User: The target is shikimate kinase from Acidobacteriota.

Target sequence: MNDEQRVIEGDAPRGPVRRIVLTGFMGSGKSTVGPLVARKLGWRFVDVDDVIEAEAGMAIGAIFAERGEASFREHERATIARLAAEDGLVLSLGGGAIENPTTRELLREGAGTLLVHLEVSLATTLERCRGSEGTRPVLADAANLAARYERRLPLYRTAHVSIAVDALSPRKVAEAVVRAAGL

Starting minibinder sequence: MTPEERERAHYRAARRYKRRQARLARLTPGSPGYEALAQLVKDDLPRLRKHYFAYEADRLAARRRERGQR

A model of the two together, with the target as the first chain:
């Protein structure tokens, strides 16, 4: 493997990069890095989860509870497809968006799209998830995160580029993203 | 308001909403401050919608100009 060798650009995007899409597990810094990349390029930044919540008029948790996960995932897919057609955009995906094979194909094969995986280790993810006050009152929370991480990591690694972020500041990660885009 | 000002307003609204959601996720329901913060998050959403739709309109207009559709 094979998966680690995908950190280097093996599958070039089609044509000059006109948009950048950030994927990665929670705690990878997509929402911090994305605006920094957009600012460096003079581009706009959009977080897909924010768009979904704005369009639905509901928090994602409420969408799941009231409309079901399938409804959320279809809105997510459609939103990504629409935004990925725009030039001059840095787009941040929710952590689960990569699980949809239609979305993966669209982002890998779309002309001008650079799909970038911000790769965070599971250990760093656990440290960065401040939803618990540093406490682990339920072991199942950590186990659930680990299982989700293991399921998703190979999917994230189908990106054009993977950047290991554990040892890098958000500013340095943004510089690496811009460099990978050839911009 | 200019397109640049609408863009910044959208970014600020989205940032505040996301930060407050993150803070709320760290609180146990029923703990001190949970309900007040939950209300702030609930109130942030209409503001996010307003700024998002203004920002989206500007993006679509710019996209049409770039494609020569006018």
């Amino acid at each position: 493997m094979n998966d680690e060798q995908r950190v280097i650009e093996g599958d070039a995007p089609r044509g000059p990069v006109r948009r950048i899409v950030l994927t990665g597990f929670m705690g990878s810094g997509k929402s911090t890095v994305g605006p920094l990349v957009a600012r460096k390029l003079g581009w706009r930044f959009v977080d897909v989860d924010d768009v979904i919540e704005a369009e639905a008029g509901m928090a994602i948790g409420a969408i799941f509870a009231e409309r079901g996960e399938a409804s959320f995932r279809e809105h997510e897919r459609a939103t990504i497809a629409r935004l990925a057609a725009e030039d001059g955009l840095v787009l941040s995906l929710g952590g689960g968006a990569i699980e949809n094979p239609t979305t993966r194909e669209l982002l890998r094969e779309g002309a001008g799209t650079l799909l970038v995986h911000l790769e965070v280790s599971l250990a760093t993810t656990l440290e960065r998830c401040r939803g618990s006050e540093g406490t682990r009152p339920v072991l199942a929370d950590a186990a659930n995160l680990a299982a989700r991480y293991e399921r998703r990591l190979p999917l994230y690694r189908t990106a054009h580029v993977s950047i290991a972020v554990d040892a890098l500041s958000p500013r340095k990660v943004a510089e690496a993203v811009v460099r990978a885009a050839g911009l | 308001m200019t397109p640049e000002e609408r863009e910044r307003a959208h970014y600020r609204a989205a940032r505040r909403y996301k930060r407050r959601q993150a803070r709320l996720a760290r609180l146990t329901p029923g703990s001190p401050g949970y309900e007040a913060l939950a209300q702030l998050v609930k109130d942030d959403l209409p503001r996010l919608r307003k700024h998002y739709f203004a920002y989206e309109a500007d993006r679509l207009a710019a996209r049409r100009r770039e494609r020569g559709q006018r």

Model: Every structure and binding outcome here comes from prediction, and none is measured.

User: Is the binder expected to keep, gain or lose binding with the edit arginine 49 to serine?

Model: It is likely to keep it. Arg49 hydrogen bonds to the backbone of the target's Ala54 and Glu55 and rests against Ala54 and Gly57. Serine retains the hydrogen bond and packing with Ala54, while the binder's Glu56 gains a salt bridge to the target's Arg44 and some like-charge pairings disappear. These changes may offset one another. The edit is not carried forward.

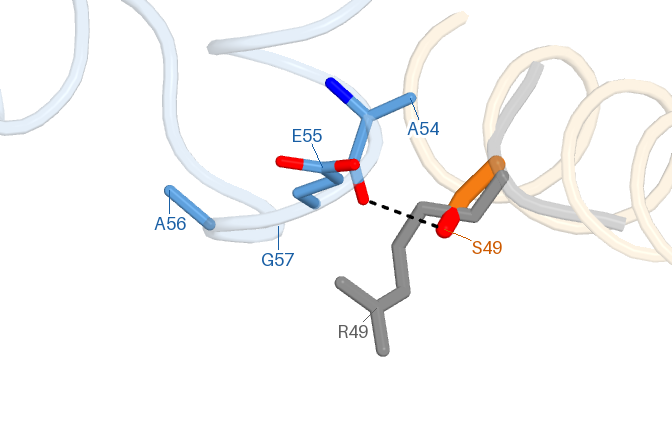
Arginine 49 to serine, with the old side chain gray, the new one orange, and the target's Ala54, Glu55, Ala56 and Gly57 blue. The close-ups each come from a single predicted structure, whose polar contacts are dashed; the text goes by what most predictions agree on, which may be fewer bonds.

User: How does the phenylalanine 53 to threonine mutant compare with the starting design in predicted affinity?

Model: It falls short. The Phe53 ring lies against the target's Glu55, and with threonine the binder has no reliable placement. A small, branched side chain probably cannot cover the glutamate's carbon stem as the ring does.

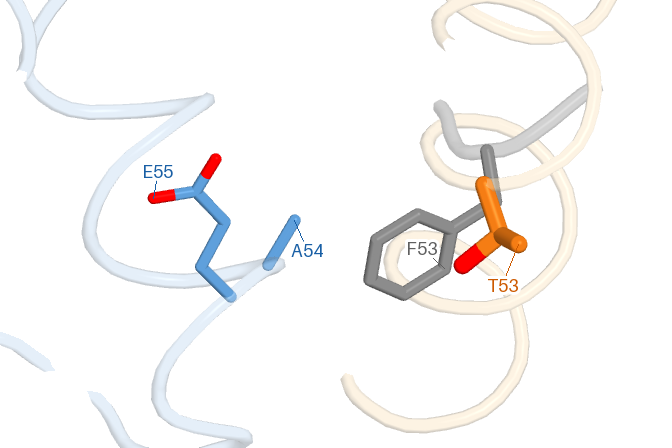
Phenylalanine 53 to threonine, beside the target's Ala54 and Glu55.

User: Gain, loss or no change from tyrosine 52 to arginine?

Model: A predicted loss. Tyr52, on the binder's second helix, sits against the target's Val51 and Ala54 and hydrogen bonds to Glu55. The mutant's position is uncertain, but this small nonpolar patch plausibly suits a ring better than a flexible, charged chain.

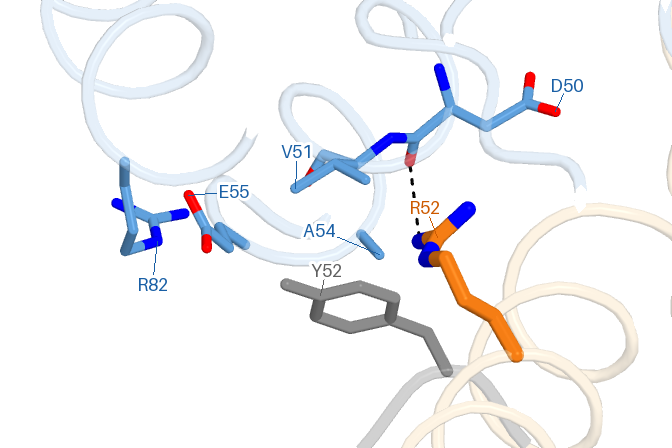
Tyrosine 52 to arginine, with the target's Val51, Ala54, Glu55 and Arg82.

User: Is the arginine 63 to alanine mutant expected to keep, gain or lose binding?

Model: It is likely to gain a great deal, and it becomes the best design so far. Arg63 only grazes the target's Ala85 and Glu86, and alanine makes no lasting contact. The binder's Arg59 is no longer close to the target's like-charged Arg82, which may help, but Tyr52 loses its hydrogen bond to the target. The contacts do not explain so large a gain.

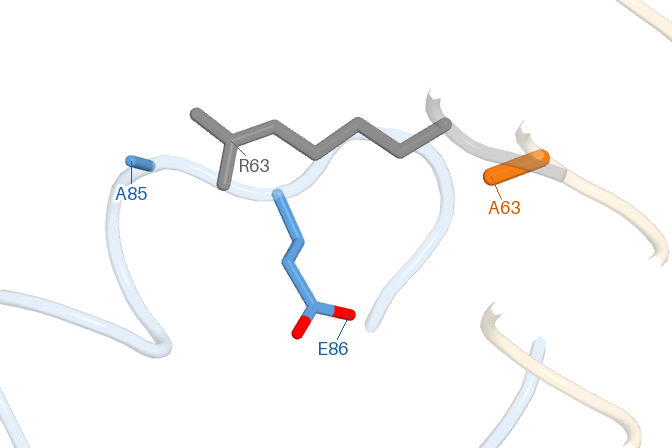
Arginine 63 to alanine, near the target's Ala85 and Glu86.

User: How does alanine 57 to serine compare with the best design so far?

Model: Its predicted affinity is lower, so Ala57 stays. Neither residue touches the target consistently, so the contacts offer no explanation. Serine favors helices less than alanine does and might loosen the binder's second helix.

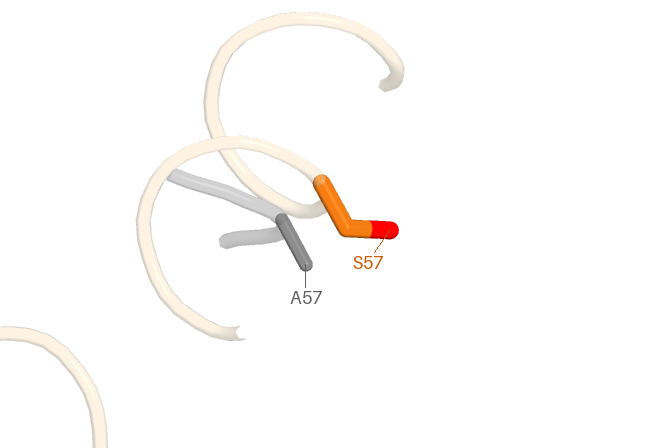
Alanine 57 to serine, with no target residue close enough to draw.

User: Gain, loss or no change from arginine 59 to asparagine?

Model: A large predicted loss. Arg59 lies against the target's Arg44 and Val46 and forms a salt bridge with Glu86. The mutant yields no dependable model of the complex. Asparagine is short and neutral, so it presumably supplies neither the reach nor the charge.

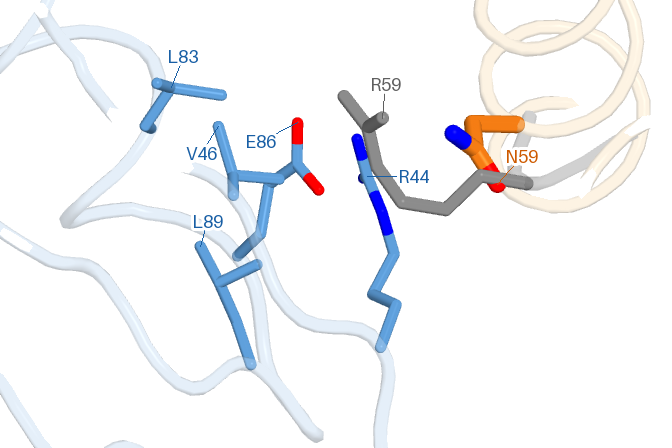
Arginine 59 to asparagine, with the target's Arg44, Val46 and Glu86.

User: Should the glutamine 21 to lysine mutant keep, gain or lose binding?

Model: It is predicted to gain binding, and Lys21 joins Ala63 in the best design so far. Gln21, on the first helix, just brushes the target's Glu53 and Ala59, whereas lysine forms a salt bridge with Glu53. The binder also shifts: its Tyr52 regains the hydrogen bond to the target's Glu55, while its Tyr11 and Tyr55 lose contacts with the target's Phe45. The new charge pair is a likely cause, though the shift may contribute.

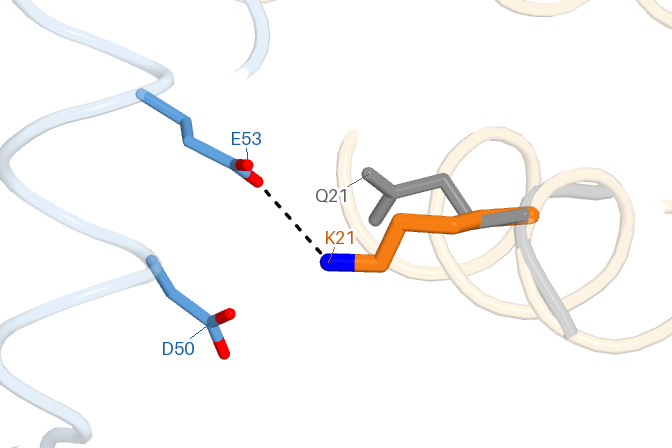
Glutamine 21 to lysine, near the target's Asp50 and Glu53, with the old binder laid onto the new pose.

User: How does the alanine 14 to tyrosine mutant compare in predicted affinity?

Model: It outperforms the best design so far and takes its place. Ala14 has no stable contact with the target, but tyrosine reaches from the first helix to lie against the target's Asp50 and hydrogen bond to it. The ring appears to fill unused space while offering a hydroxyl to the acidic side chain.

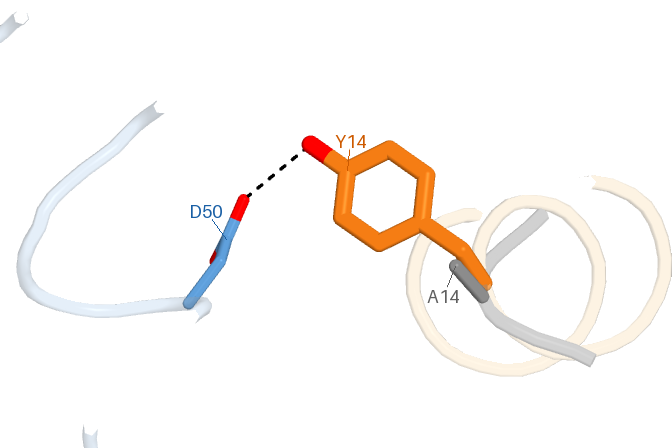
Alanine 14 to tyrosine, beside the target's Asp50.

User: Gain, loss or no change from tyrosine 52 to lysine?

Model: A large loss in predicted binding. Tyr52 now covers the target's Val51, Ala54 and Glu55 and hydrogen bonds to Glu55. With lysine, the binder cannot be placed with confidence. A positive charge might suit the glutamate, but a thin chain probably cannot replace the ring's broad surface.

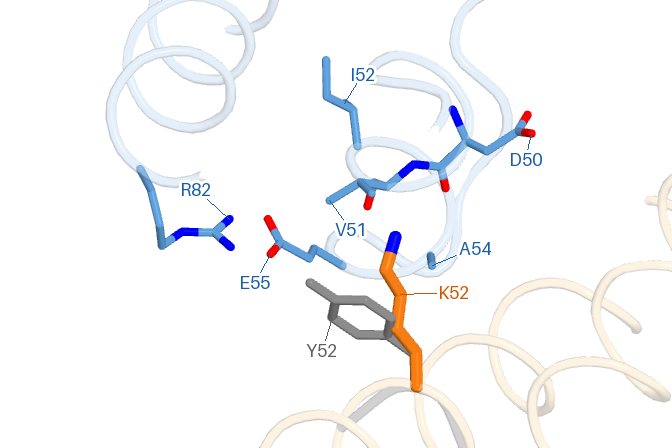
Tyrosine 52 to lysine, laid onto the earlier design's pose, with the target's Val51, Ala54 and Glu55.

User: Is arginine 59 to tyrosine expected to keep, gain or lose binding?

Model: It is likely to lose heavily. Tyrosine still leans on the target's Arg44 and also packs against Glu86, but the salt bridge to Glu86 is gone. The binder's Glu56 gains a salt bridge to the target's Arg82 while nearing its like-charged Glu55. Packing alone seems insufficient at position 59.

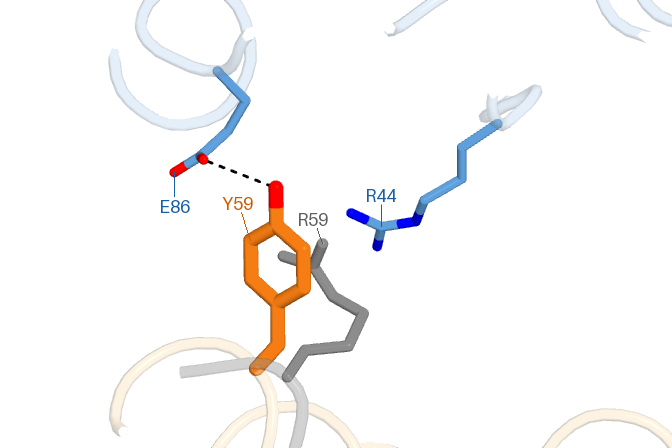
Arginine 59 to tyrosine, with the target's Arg44 and Glu86.

User: How does arginine 49 to valine compare with the best design so far?

Model: It falls far short in predicted affinity. Arg49 runs along the target's Ala54, Glu55 and Gly57 and hydrogen bonds to the Glu55 backbone, while the valine mutant has no well-defined placement. Serine was tolerated in the starting design, so lost length may not be the whole reason. Valine's side chain cannot hydrogen bond, and its branching may fit poorly here.

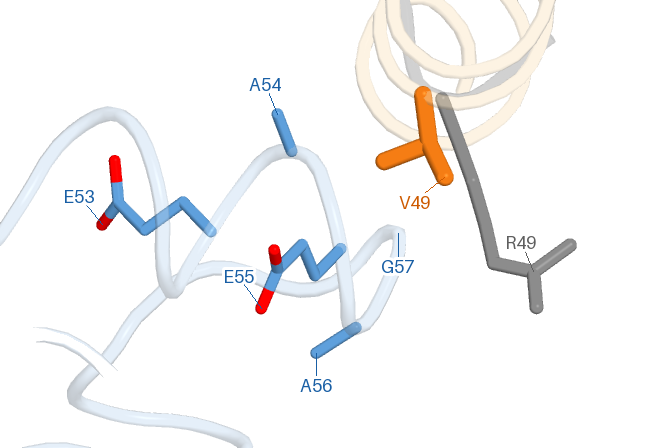
Arginine 49 to valine, laid onto the earlier design's pose, near the target's Ala54, Glu55 and Gly57.

User: Gain, loss or no change from arginine 59 to valine?

Model: A steep predicted loss. The mutant's contacts are too uncertain to read. As with asparagine, a short, uncharged side chain cannot form arginine's salt bridge with the target's Glu86, and it may also miss Arg44.

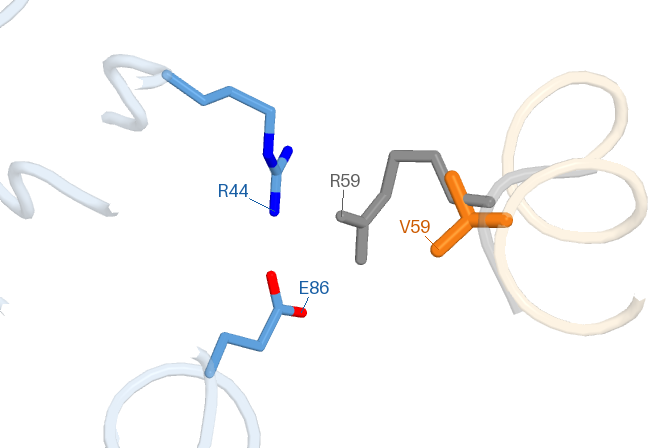
Arginine 59 to valine, laid onto the earlier design's pose, with the target's Arg44 and Glu86.

User: Should the proline 46 to threonine mutant keep, gain or lose binding?

Model: It is expected to lose a great deal. Pro46 only skims the target's Gly57, and threonine makes no persistent contact. The binder's Arg49 stops packing against the target's Glu55, but that hardly explains the size of the drop. Proline's rigid backbone may help set the shape of the second helix.

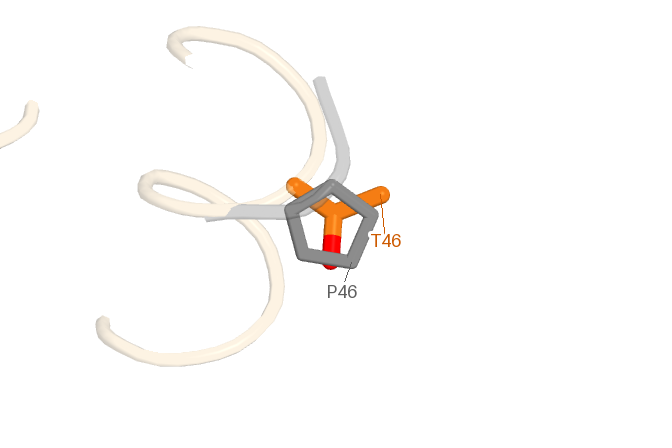
Proline 46 to threonine, with the old binder laid onto the new pose and no target residue close enough to draw.

User: How does the tyrosine 17 to glutamine mutant compare in predicted affinity?

Model: It falls well below the best design so far. Tyr17, on the first helix, both presses against the target's Glu53 and hydrogen bonds to it. With glutamine, no trustworthy arrangement emerges. Glutamine can also form hydrogen bonds, so the ring's surface and reach are probably what is missing.

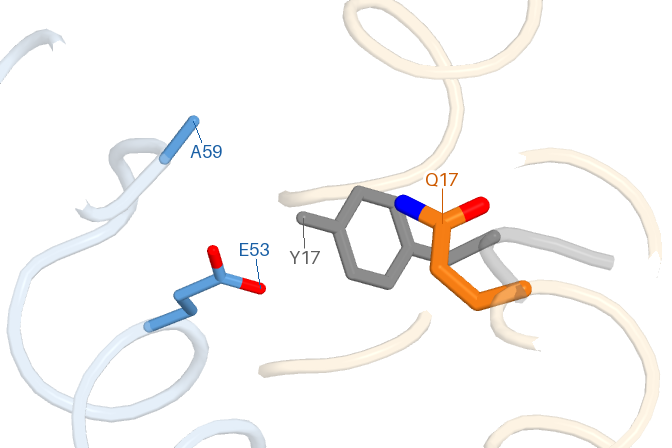
Tyrosine 17 to glutamine, near the target's Glu53 and Ala59.

User: Gain, loss or no change from tyrosine 52 to arginine, this time in the best design so far?

Model: A large predicted loss. Arginine still touches the target's Val51 and Glu55 and trades the hydrogen bond to Glu55 for a salt bridge. However, it loses the target's Ala54 and sits near its positive Arg82. The binder's Phe53 and Arg59 also lose their packing. The salt bridge apparently cannot make up for the ring, which agrees with the lysine result.

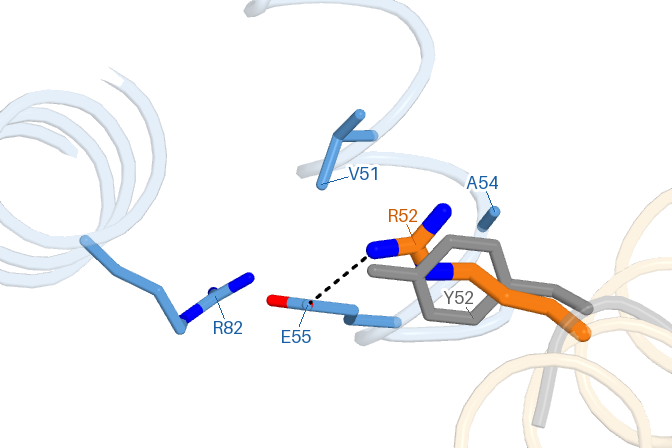
Tyrosine 52 to arginine, among the target's Val51, Ala54, Glu55 and Arg82.

User: Is the arginine 59 to glutamate mutant expected to keep, gain or lose binding?

Model: It is likely to lose by a wide margin. Glutamate turns the like-charge pairing with the target's Arg44 into a salt bridge, but gives up the packing there and the bridge to Glu86. None of the replacements tried at position 59 is positive, which suggests that pairing with Glu86 matters more than avoiding repulsion from Arg44.

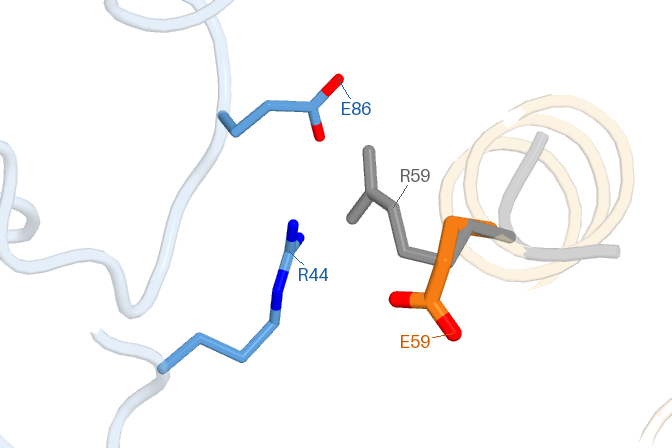
Arginine 59 to glutamate, with the target's Arg44 and Glu86.

User: Which design ranks highest overall?

Model: The one combining alanine 14 to tyrosine, glutamine 21 to lysine and arginine 63 to alanine. It is predicted to bind far better than the start, and its interface is modelled with confidence.

Its sequence: MTPEERERAHYRAYRRYKRRKARLARLTPGSPGYEALAQLVKDDLPRLRKHYFAYEADRLAAARRERGQR

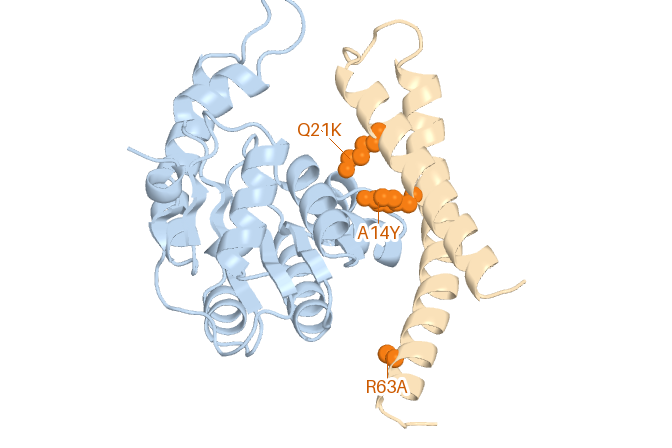
The whole final complex, with the target pale blue, the binder pale orange, and side chains that differ from the start as orange spheres.

User: What does this target want from a binder?

Model: The predictions favor aromatic rings and positive charges along the target's acidic helix. On the binder's first helix, Tyr14 and Lys18 engage the target's Asp50, while Tyr17 and Lys21 engage its Glu53, so each acid meets both a tyrosine and a lysine.

On the binder's second helix, they favor tyrosine at 52 over the target's Val51, Ala54 and Glu55, phenylalanine at 53, and arginine at 59 to reach the target's Glu86. Position 49 seems to need a side chain that can hydrogen bond to the target's backbone. The binder's Leu45 and Leu48 add packing, though they, like Lys18, were not varied. Away from the main contacts, proline is favored at 46 and alanine at 57 and 63.

The predictions argue against replacing the interface rings, even for a salt bridge, against removing or reversing the charge at 59, and against valine at 49. They also caution against assuming that a residue with little target contact is free to change.